# Shaping a nanobody interface against ClpS

The nanobody studied here covers a surface of ClpS, the ATP-dependent Clp protease adapter protein, formed by two helices and an adjoining loop. Hydrophobic and aromatic side chains lie there among acidic and other polar groups.

The target sequence is: MSKDKSWLDFDHLAEDDLREALKPPSMYKVILMNDDYTPMEFVIDVLQKFFSYDVERATQLMLTVHYQGKAICGVFTAEVAETKVALVNKYARENDHPLLCTLEKA

The starting nanobody, 117 residues long, is: QLQLVESGGGLVQAGGSMRLSCAASGFTGEYVMGWHRQAPGKQRELVAKIFRGGTIYDDSVKGRFTISRDNTKNTVYLQMNSLKVEDTAVYYCAAESVKGWGGPTYWGQGTQVTVSS

The two are predicted to dock like this:
């Protein structure tokens, strides 16, 4: 008697899990923040190296970061966004720059 | 020594067009070139910047103003279309060196743009 009801509850949980698995993944913005120390050329390098922008687009985004405070570098799934943020911040620190890359839910 | 000389300002009716020029000399490297403006009683604000073909604009001028650069004449232009009374300001040419982080911004003397209704 109770096992049959437990099985029915299990089926409802399984359907809810399946429906959850079929939802589109949450997307995250990867953002570069301006600071008063990171050189403009380094920001261009980061944008080309980690986000595959050509020089014109990387330069436009660099100008946005420097003169307007921050820029969205791309929108990705959580795992890709976290990886991009970690790689950019590591690269900046290895080159002795305070450049900060962050993420926020899109 | 880097020098910036603006020209092209004046009086224009709302809805009109005007082109500002900034002749530059004495470059010792690469510079981000641009325009700022200062309206009466307001702080100087960014209008547009250009570097290596990349551009940015303040939201209030997007679609109306176009910055361009003629490297053969070392001249930067600001084409201003569909002018509004709120575009009235002194417009300054600016250059910022990309080689030295935190280096000085060089300014022109400014040129008055007055948009009448």
């Amino acid at each position: 008697m109770s096992k049959d009801k437990s099985w029915l509850d299990f089926d409802h949980l399984a359907e809810d899990d399946l429906r959850e698995a079929l939802k589109p993944p949450s997307m995250y913005k990867v953002i570069l923040m301006n600071d008063d120390y990171t050189p403009m050329e380094f920001v261009i390098d980061v944008l080309q190296k980690f986000f595959s922008y050509d020089v014109e687009r990387a330069t436009q985004l660099m100008l946005t970061v420097h003169y307007q405070g921050k820029a969205i570098c791309g929108v990705f799934t959580a795992e890709v966004a976290e990886t991009k943020v970690a790689l950019v911040n590591k690269y900046a620190r290895e080159n002795d720059h305070p450049l900060l890359c962050t993420l926020e839910k899109a | 020594q880097l020098q910036l000389v603006e020209s092209g300002g004046g009086l224009v009716q709302a809805g009109g067009s005007m082109r500002l020029s900034c002749a530059a000399s004495g470059f010792t490297g690469e510079y981000v070139m641009g325009w700022h403006r200062q309206a009466p009683g307001k702080q100087r604000e960014l209008v547009a910047k250009i570097f290596r073909g990349g551009t940015i604009y303040d939201d209030s001028v997007k679609g109306r103003f176009t910055i361009s650069r003629d490297n053969t004449k070392n001249t930067v232009y600001l084409q201003m279309n569909s002018l509004k009374v709120e575009d009235t300001a002194v417009y300054y040419c600016a250059a910022e060196s990309v080689k030295g982080w935190g280096g000085p911004t060089y300014w022109g003397q400014g040129t008055q743009v007055t948009v009448s209704s």

All structures and outcomes below are computed predictions, not laboratory measurements. Numbering runs sequentially along each chain, without an antibody scheme. Target residues are labelled ClpS, and all others belong to the nanobody. Each mutant is made from the best design so far, the current lead, and compared with it.

## Contacts with the helices

The first mutant carries E96→Y in CDR3. E96 hydrogen-bonds to ClpS H66 and Y67 and rests against that tyrosine. The prediction flags a loss of affinity, so the starting design remains the lead. No reliable binding arrangement emerges, perhaps because a bulky ring cannot reproduce the carboxylate's hydrogen bonds.

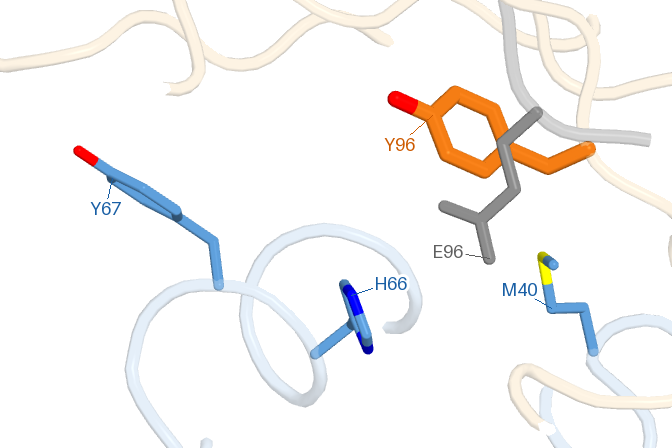
E96→Y beside ClpS M40, H66 and Y67, with the old side chain gray, the new one orange and target residues blue. Each close-up shows one of several predicted models, with close polar atoms joined by dashes; only those that persist from model to model count as bonds in the text.

The V32→A/R52→L/G53→R mutant is built from the same lead. V32 in CDR1 contacts ClpS M40, L63 and Y67; in CDR2, R52 forms a salt bridge with ClpS E41, and G53 grazes ClpS E56. It is predicted to be a far weaker binder and is discarded. Its placement is uncertain. Lost packing, lost charge pairing or crowding at position 53 could each contribute.

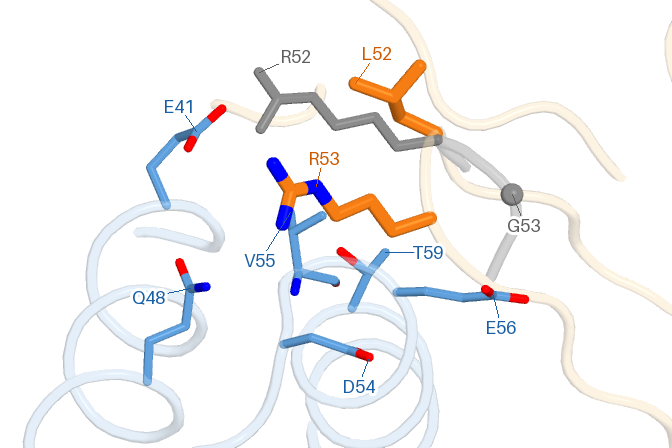
G53→R and R52→L, laid onto the earlier pose, near ClpS E41, E56 and T59.

K49→W/R52→K/T55→L alters three CDR2 residues: K49 lies against ClpS Y67, R52 pairs with ClpS E41, and T55 brushes ClpS Q60 and L63. Versus the current lead, this is predicted to be about as good a binder, and the lead stays. W49 and L55 preserve the old contacts, whereas K52 only skims ClpS V55, E56 and T59. V98 gains contact with ClpS E41, and F51 loses ClpS M62 and L63. The salt bridge thus appears dispensable in this combination.

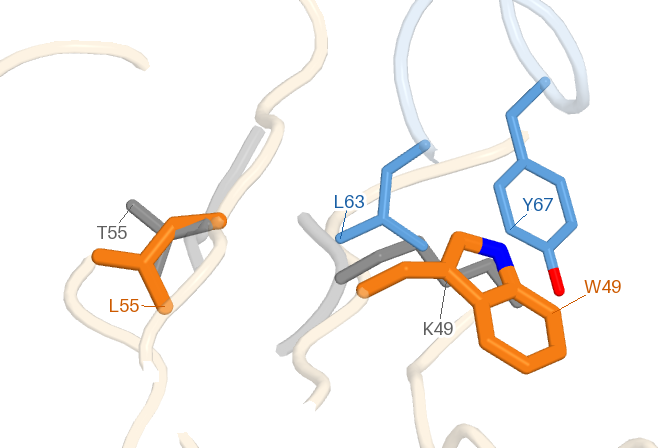
K49→W and T55→L beside ClpS L63 and Y67.

R52→N/E96→F replaces both the partner of ClpS E41 and the glutamate bonded to ClpS H66 and Y67. The upshot is much worse predicted binding, and neither replacement is kept. The complex cannot be modelled with confidence. Phenylalanine's side chain cannot make those hydrogen bonds, a plausible cause, although N52 may share the blame.

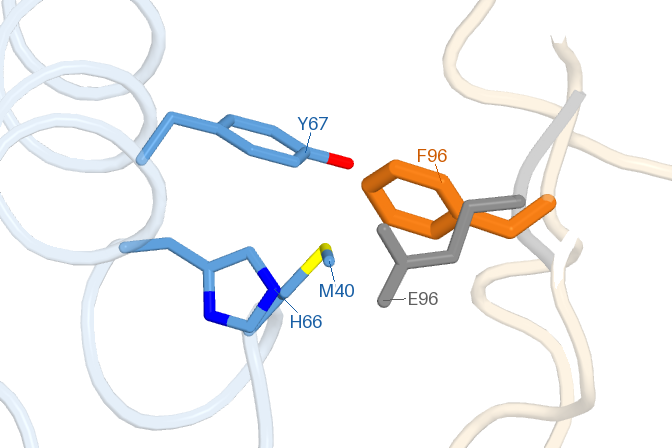
E96→F, laid onto the earlier pose, near ClpS M40, H66 and Y67.

## The target loop and its surroundings

W101→L shrinks a CDR3 residue that spans ClpS D36, Y37, T38 and P39 and hydrogen-bonds to the backbone of ClpS Y37 and T38. With this replacement, recognition is expected to improve, and the mutant becomes the current lead. L101 packs only against ClpS Y37, while I56 gains ClpS T64. These sparser contacts do not readily explain the gain.

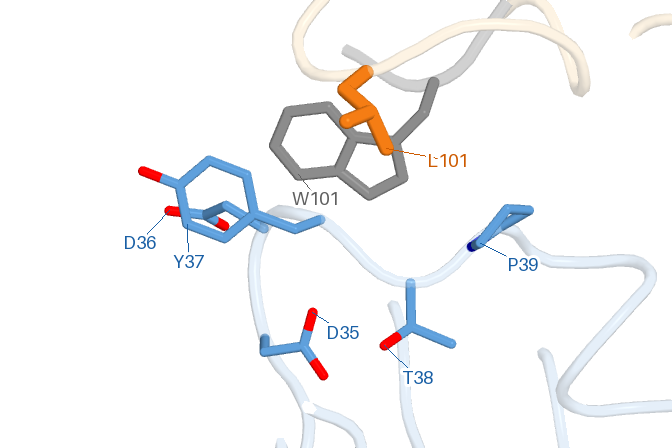
W101→L beside ClpS residues D35 to P39.

G53→S/L101→F adds a side chain near ClpS E56 and puts a ring in place of the leucine touching ClpS Y37. Predicted affinity is severely compromised, and the lead is unchanged. No dependable pose is found. Position 101 may disfavor aromatic bulk, as the tryptophan result suggests, but the serine's effect cannot be separated.

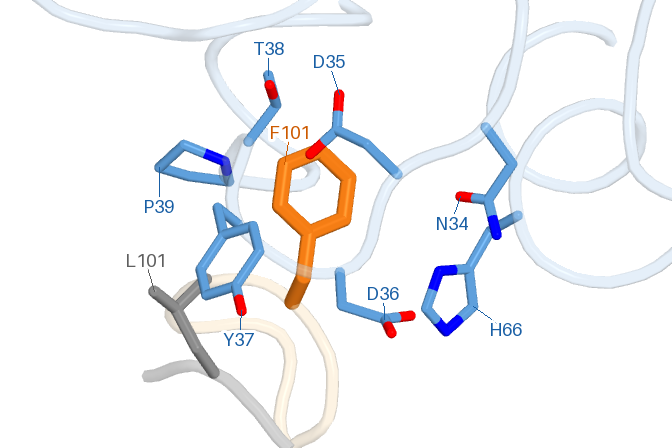
L101→F, laid onto the earlier pose, near ClpS N34 to P39 and H66.

In E30→I/F51→Y/R52→K, the outgoing E30 sits near the like-charged ClpS E41, R52 pairs with that same glutamate, and F51 contacts ClpS T59, M62 and L63. The prediction flags a large affinity loss, and the mutant is dropped. Its binding geometry is unresolved. Since K52 is tolerated in another combination, suspicion falls on I30 or on the tyrosine hydroxyl, which may suit a largely nonpolar patch poorly.

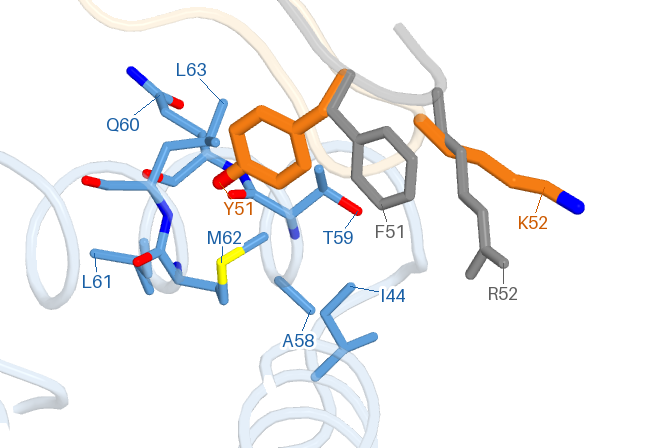
F51→Y and R52→K, laid onto the earlier pose, near ClpS I44, T59, M62 and L63.

The V98→T mutant, built from the current lead, changes a valine resting on ClpS M40. It is the weaker binder in the prediction, so valine stays. Threonine still contacts ClpS M40; exchanging a methyl group for a hydroxyl may make that packing less favorable in this setting.

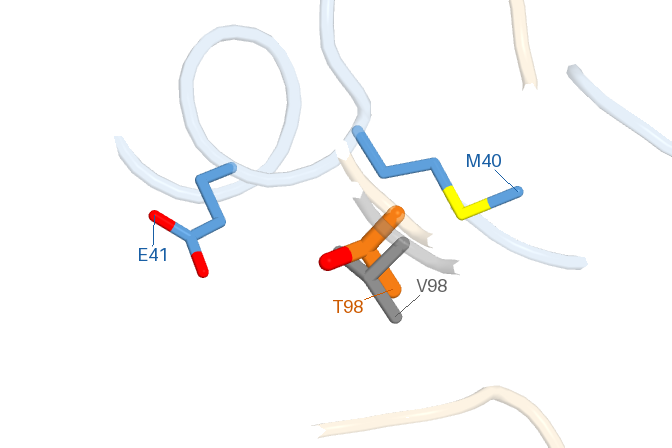
V98→T beside ClpS M40 and E41.

K99→A/G100→R/L101→M rewrites a stretch of CDR3 in which K99 and G100 have no consistent target contact and L101 touches ClpS Y37. Versus the current lead, it is predicted to bind more strongly, and all three replacements are carried forward.

A99 grazes ClpS P39, and R100 takes over ClpS Y37. M101 settles among ClpS D36, T38, M40, V43, M62, V65 and H66, its backbone hydrogen-bonding to that histidine. Backbone-to-backbone bonds join V98, M101 and G102 to ClpS M40, T38 and D36, respectively. Meanwhile I56 loses ClpS T64, and Y57 loses its backbone bond to ClpS Q68. A flexible side chain in a hydrophobic pocket, braced by backbone pairing, plausibly explains the gain, though no single replacement can take the credit.

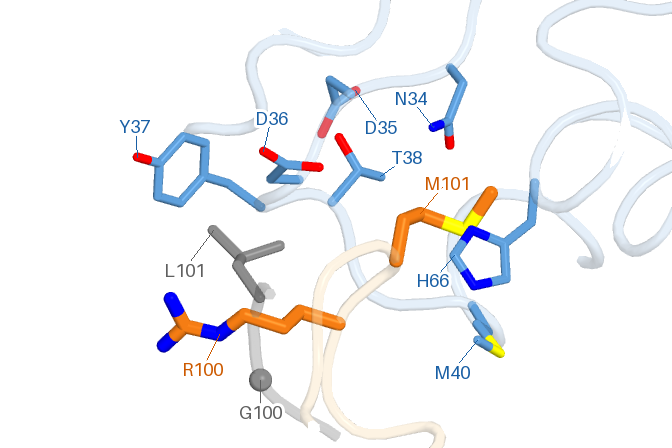
L101→M and G100→R, with the old binder laid onto the new pose, near ClpS D36, Y37, T38, M40 and H66.

A99→Y enlarges a residue that only brushes ClpS P39. The result is worse predicted binding, and alanine is retained. Tyrosine merely skims ClpS P39 and M40, so it adds bulk with little packing, but the contacts reveal no clear cause for the loss.

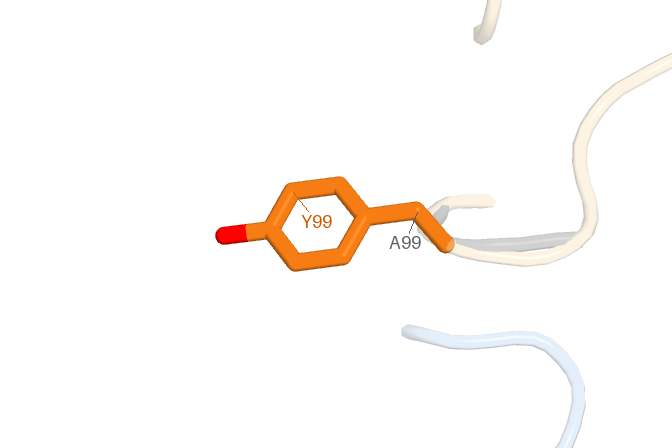
A99→Y, with no target residue close enough to be drawn.

R52→N/V98→L changes the arginine paired with ClpS E41 and the valine that both packs and backbone-bonds with ClpS M40. Should both be replaced, recognition is expected to deteriorate sharply, so the lead stands. No trustworthy pose results. The longer leucine might disturb backbone pairing, while asparagine gives up the positive charge.

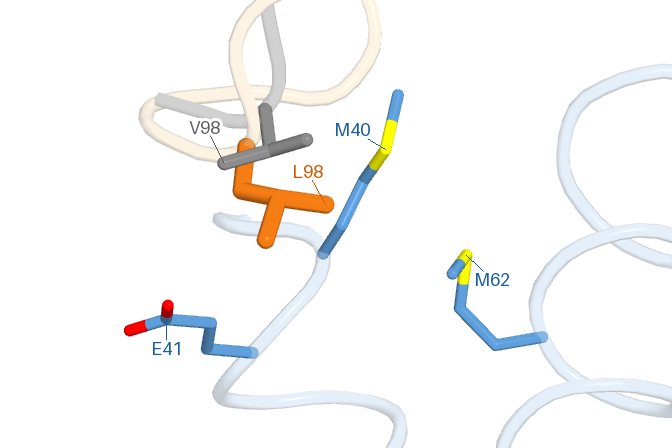
V98→L beside ClpS M40, E41 and M62.

I56→E/E96→Q/R100→Y spans the interface: I56 contacts ClpS L63 and Y67, E96 touches ClpS M40 and bonds to ClpS H66 and Y67, and R100 lies on ClpS Y37. Computed affinity is badly compromised, and the mutant is set aside. Its contacts cannot be assigned reliably. A charge at the hydrophobic position 56 is one likely cost, and neutralizing E96 may be another.

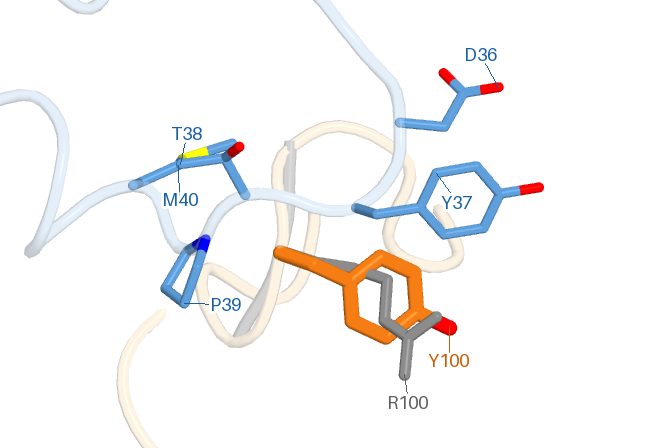
R100→Y beside ClpS residues D36 to M40.

R100→L changes only the arginine lying on ClpS Y37. The prediction flags reduced affinity, and arginine stays. Leucine finds no lasting contact. Although M101 gains ClpS P39, F51 loses ClpS I44, and E96 loses its packing with ClpS M40 and H66. Arginine's reach toward the aromatic ring may help seat the wider interface.

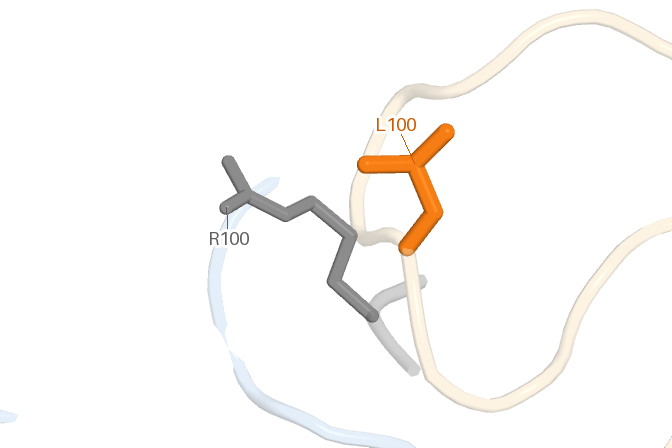
R100→L, with the old binder laid onto the new pose and no target residue close enough to be drawn.

G53→S/A99→K/M101→L is built from the same lead, in which G53 grazes ClpS E56, A99 grazes ClpS P39 and M101 occupies the pocket. It is modelled as the weaker binder and is not adopted. S53 has no steady contact, and K99 skims the target loop. L101 keeps the backbone bonds and gains ClpS N34, but no longer packs against ClpS D36, M40 or H66. The pose shifts: H36 meets ClpS Y67 and K49 meets ClpS L63, while V32 loses its packing. Branched leucine may fit the pocket less comfortably, although its effect is not isolated.

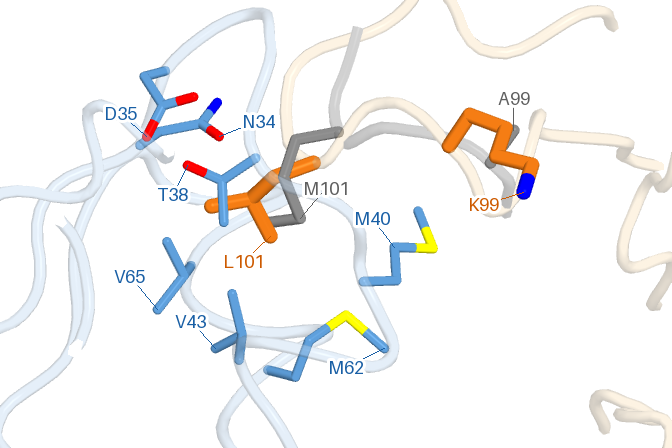
M101→L and A99→K near ClpS N34, T38, M40, V43, M62 and V65.

## The helical face and the CDR2 turn

In V32→N/G54→L/E96→F, the outgoing V32 contacts ClpS M40, L63 and Y67, G54 brushes ClpS E56, T59, Q60 and L63, and E96 bonds to ClpS H66 and Y67. Versus the current lead, predicted binding is far weaker, and nothing is kept. No convincing complex emerges. A polar amide in a hydrophobic patch and a ring in place of a hydrogen-bonding group are both plausible mismatches.

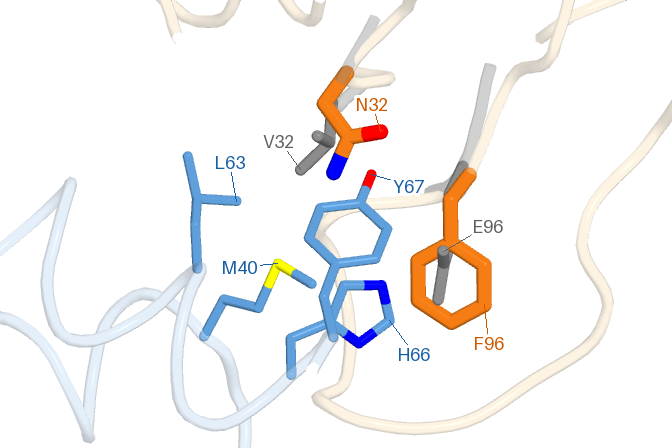
E96→F and V32→N beside ClpS M40, L63, H66 and Y67.

R52→G/S97→G removes the side chain paired with ClpS E41 and that of a serine lightly touching ClpS M40. This mutant is predicted to bind much worse and is rejected. Its position on the target is uncertain. Besides removing a charge, the glycines may make both loops too flexible.

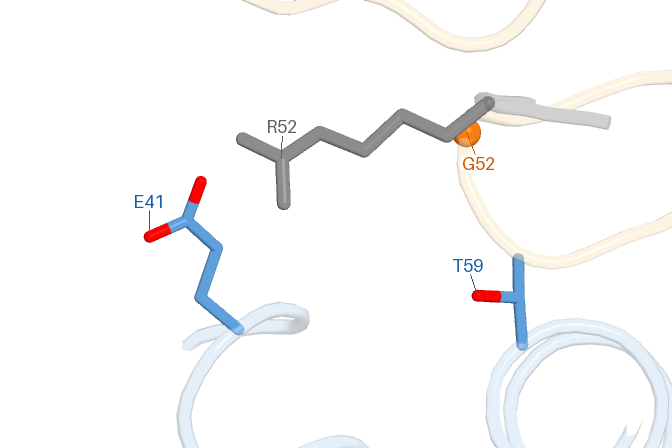
R52→G, laid onto the earlier pose, near ClpS E41 and T59.

I56→L/V98→T alters the isoleucine on ClpS L63 and Y67 and the valine on ClpS M40. With both replacements made, recognition is expected to improve, and the mutant becomes the current lead. L56 adds contact with ClpS T64, while T98 preserves the packing and backbone bond with ClpS M40. Because V98→T alone is unfavorable in an earlier lead, either leucine outweighs its cost or the remodelled CDR3 may accommodate threonine better.

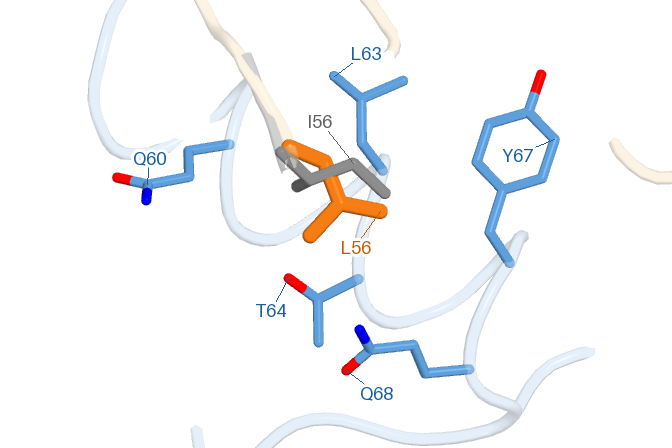
I56→L beside ClpS Q60, L63, T64, Y67 and Q68.

G54→A adds a methyl group where glycine only brushes ClpS E56, T59, Q60 and L63. Predicted affinity is improved, and the replacement is kept. A54 packs against ClpS T59 and Q60, the T55 backbone bonds to ClpS Q60, and F51 gains ClpS L63. Contacts lapse between F51 and ClpS I44, L56 and ClpS T64, and M101 and ClpS D36. The methyl probably fills a small gap against the helix.

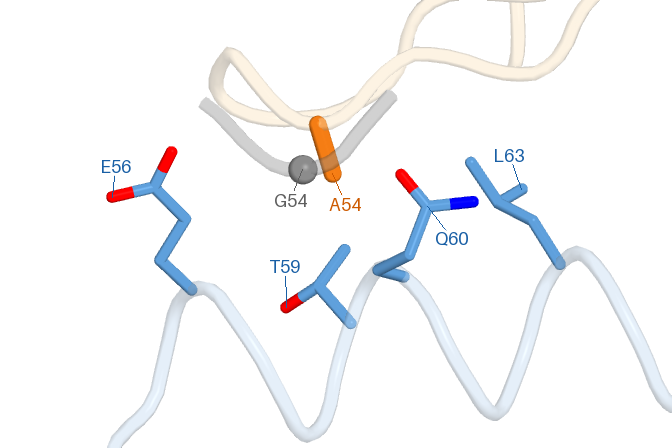
G54→A beside ClpS E56, T59, Q60 and L63.

## The interface as a whole

The best design carries G54→A/I56→L/V98→T/K99→A/G100→R/W101→M. It is predicted to bind far better than the starting nanobody, and its interface is modelled with confidence.

Its sequence is: QLQLVESGGGLVQAGGSMRLSCAASGFTGEYVMGWHRQAPGKQRELVAKIFRGATLYDDSVKGRFTISRDNTKNTVYLQMNSLKVEDTAVYYCAAESTARMGGPTYWGQGTQVTVSS

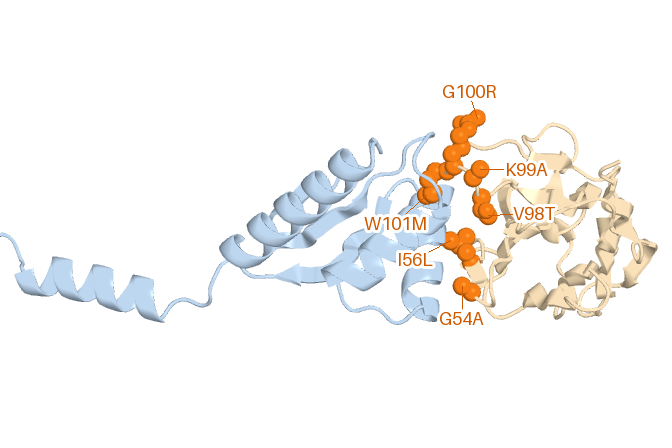
The final complex, with ClpS pale blue, the nanobody pale orange and side chains that differ from the start as orange spheres.

At the target loop, the predictions favor a CDR3 whose backbone pairs with ClpS D36, T38 and M40. The preferred combination has flexible, hydrophobic methionine at 101 in the pocket, long arginine at 100 against ClpS Y37, small alanine at 99 and a compact, β-branched residue at 98.

Along the helices, they favor hydrophobic side chains at 32, 51 and 56 around ClpS L63, and alanine at 54 against ClpS T59 and Q60. Glutamate at 96 supplies hydrogen bonds to ClpS H66 and Y67. Position 52 seems best left positive, with arginine reaching ClpS E41, although it is never varied alone.

The predictions argue against aromatic rings at 96, 99 and 101 and against leucine at 100. On the less certain evidence of combined replacements, they also discourage added polarity at 32, 51 or 56, replacing G53, and introducing glycines at 52 and 97.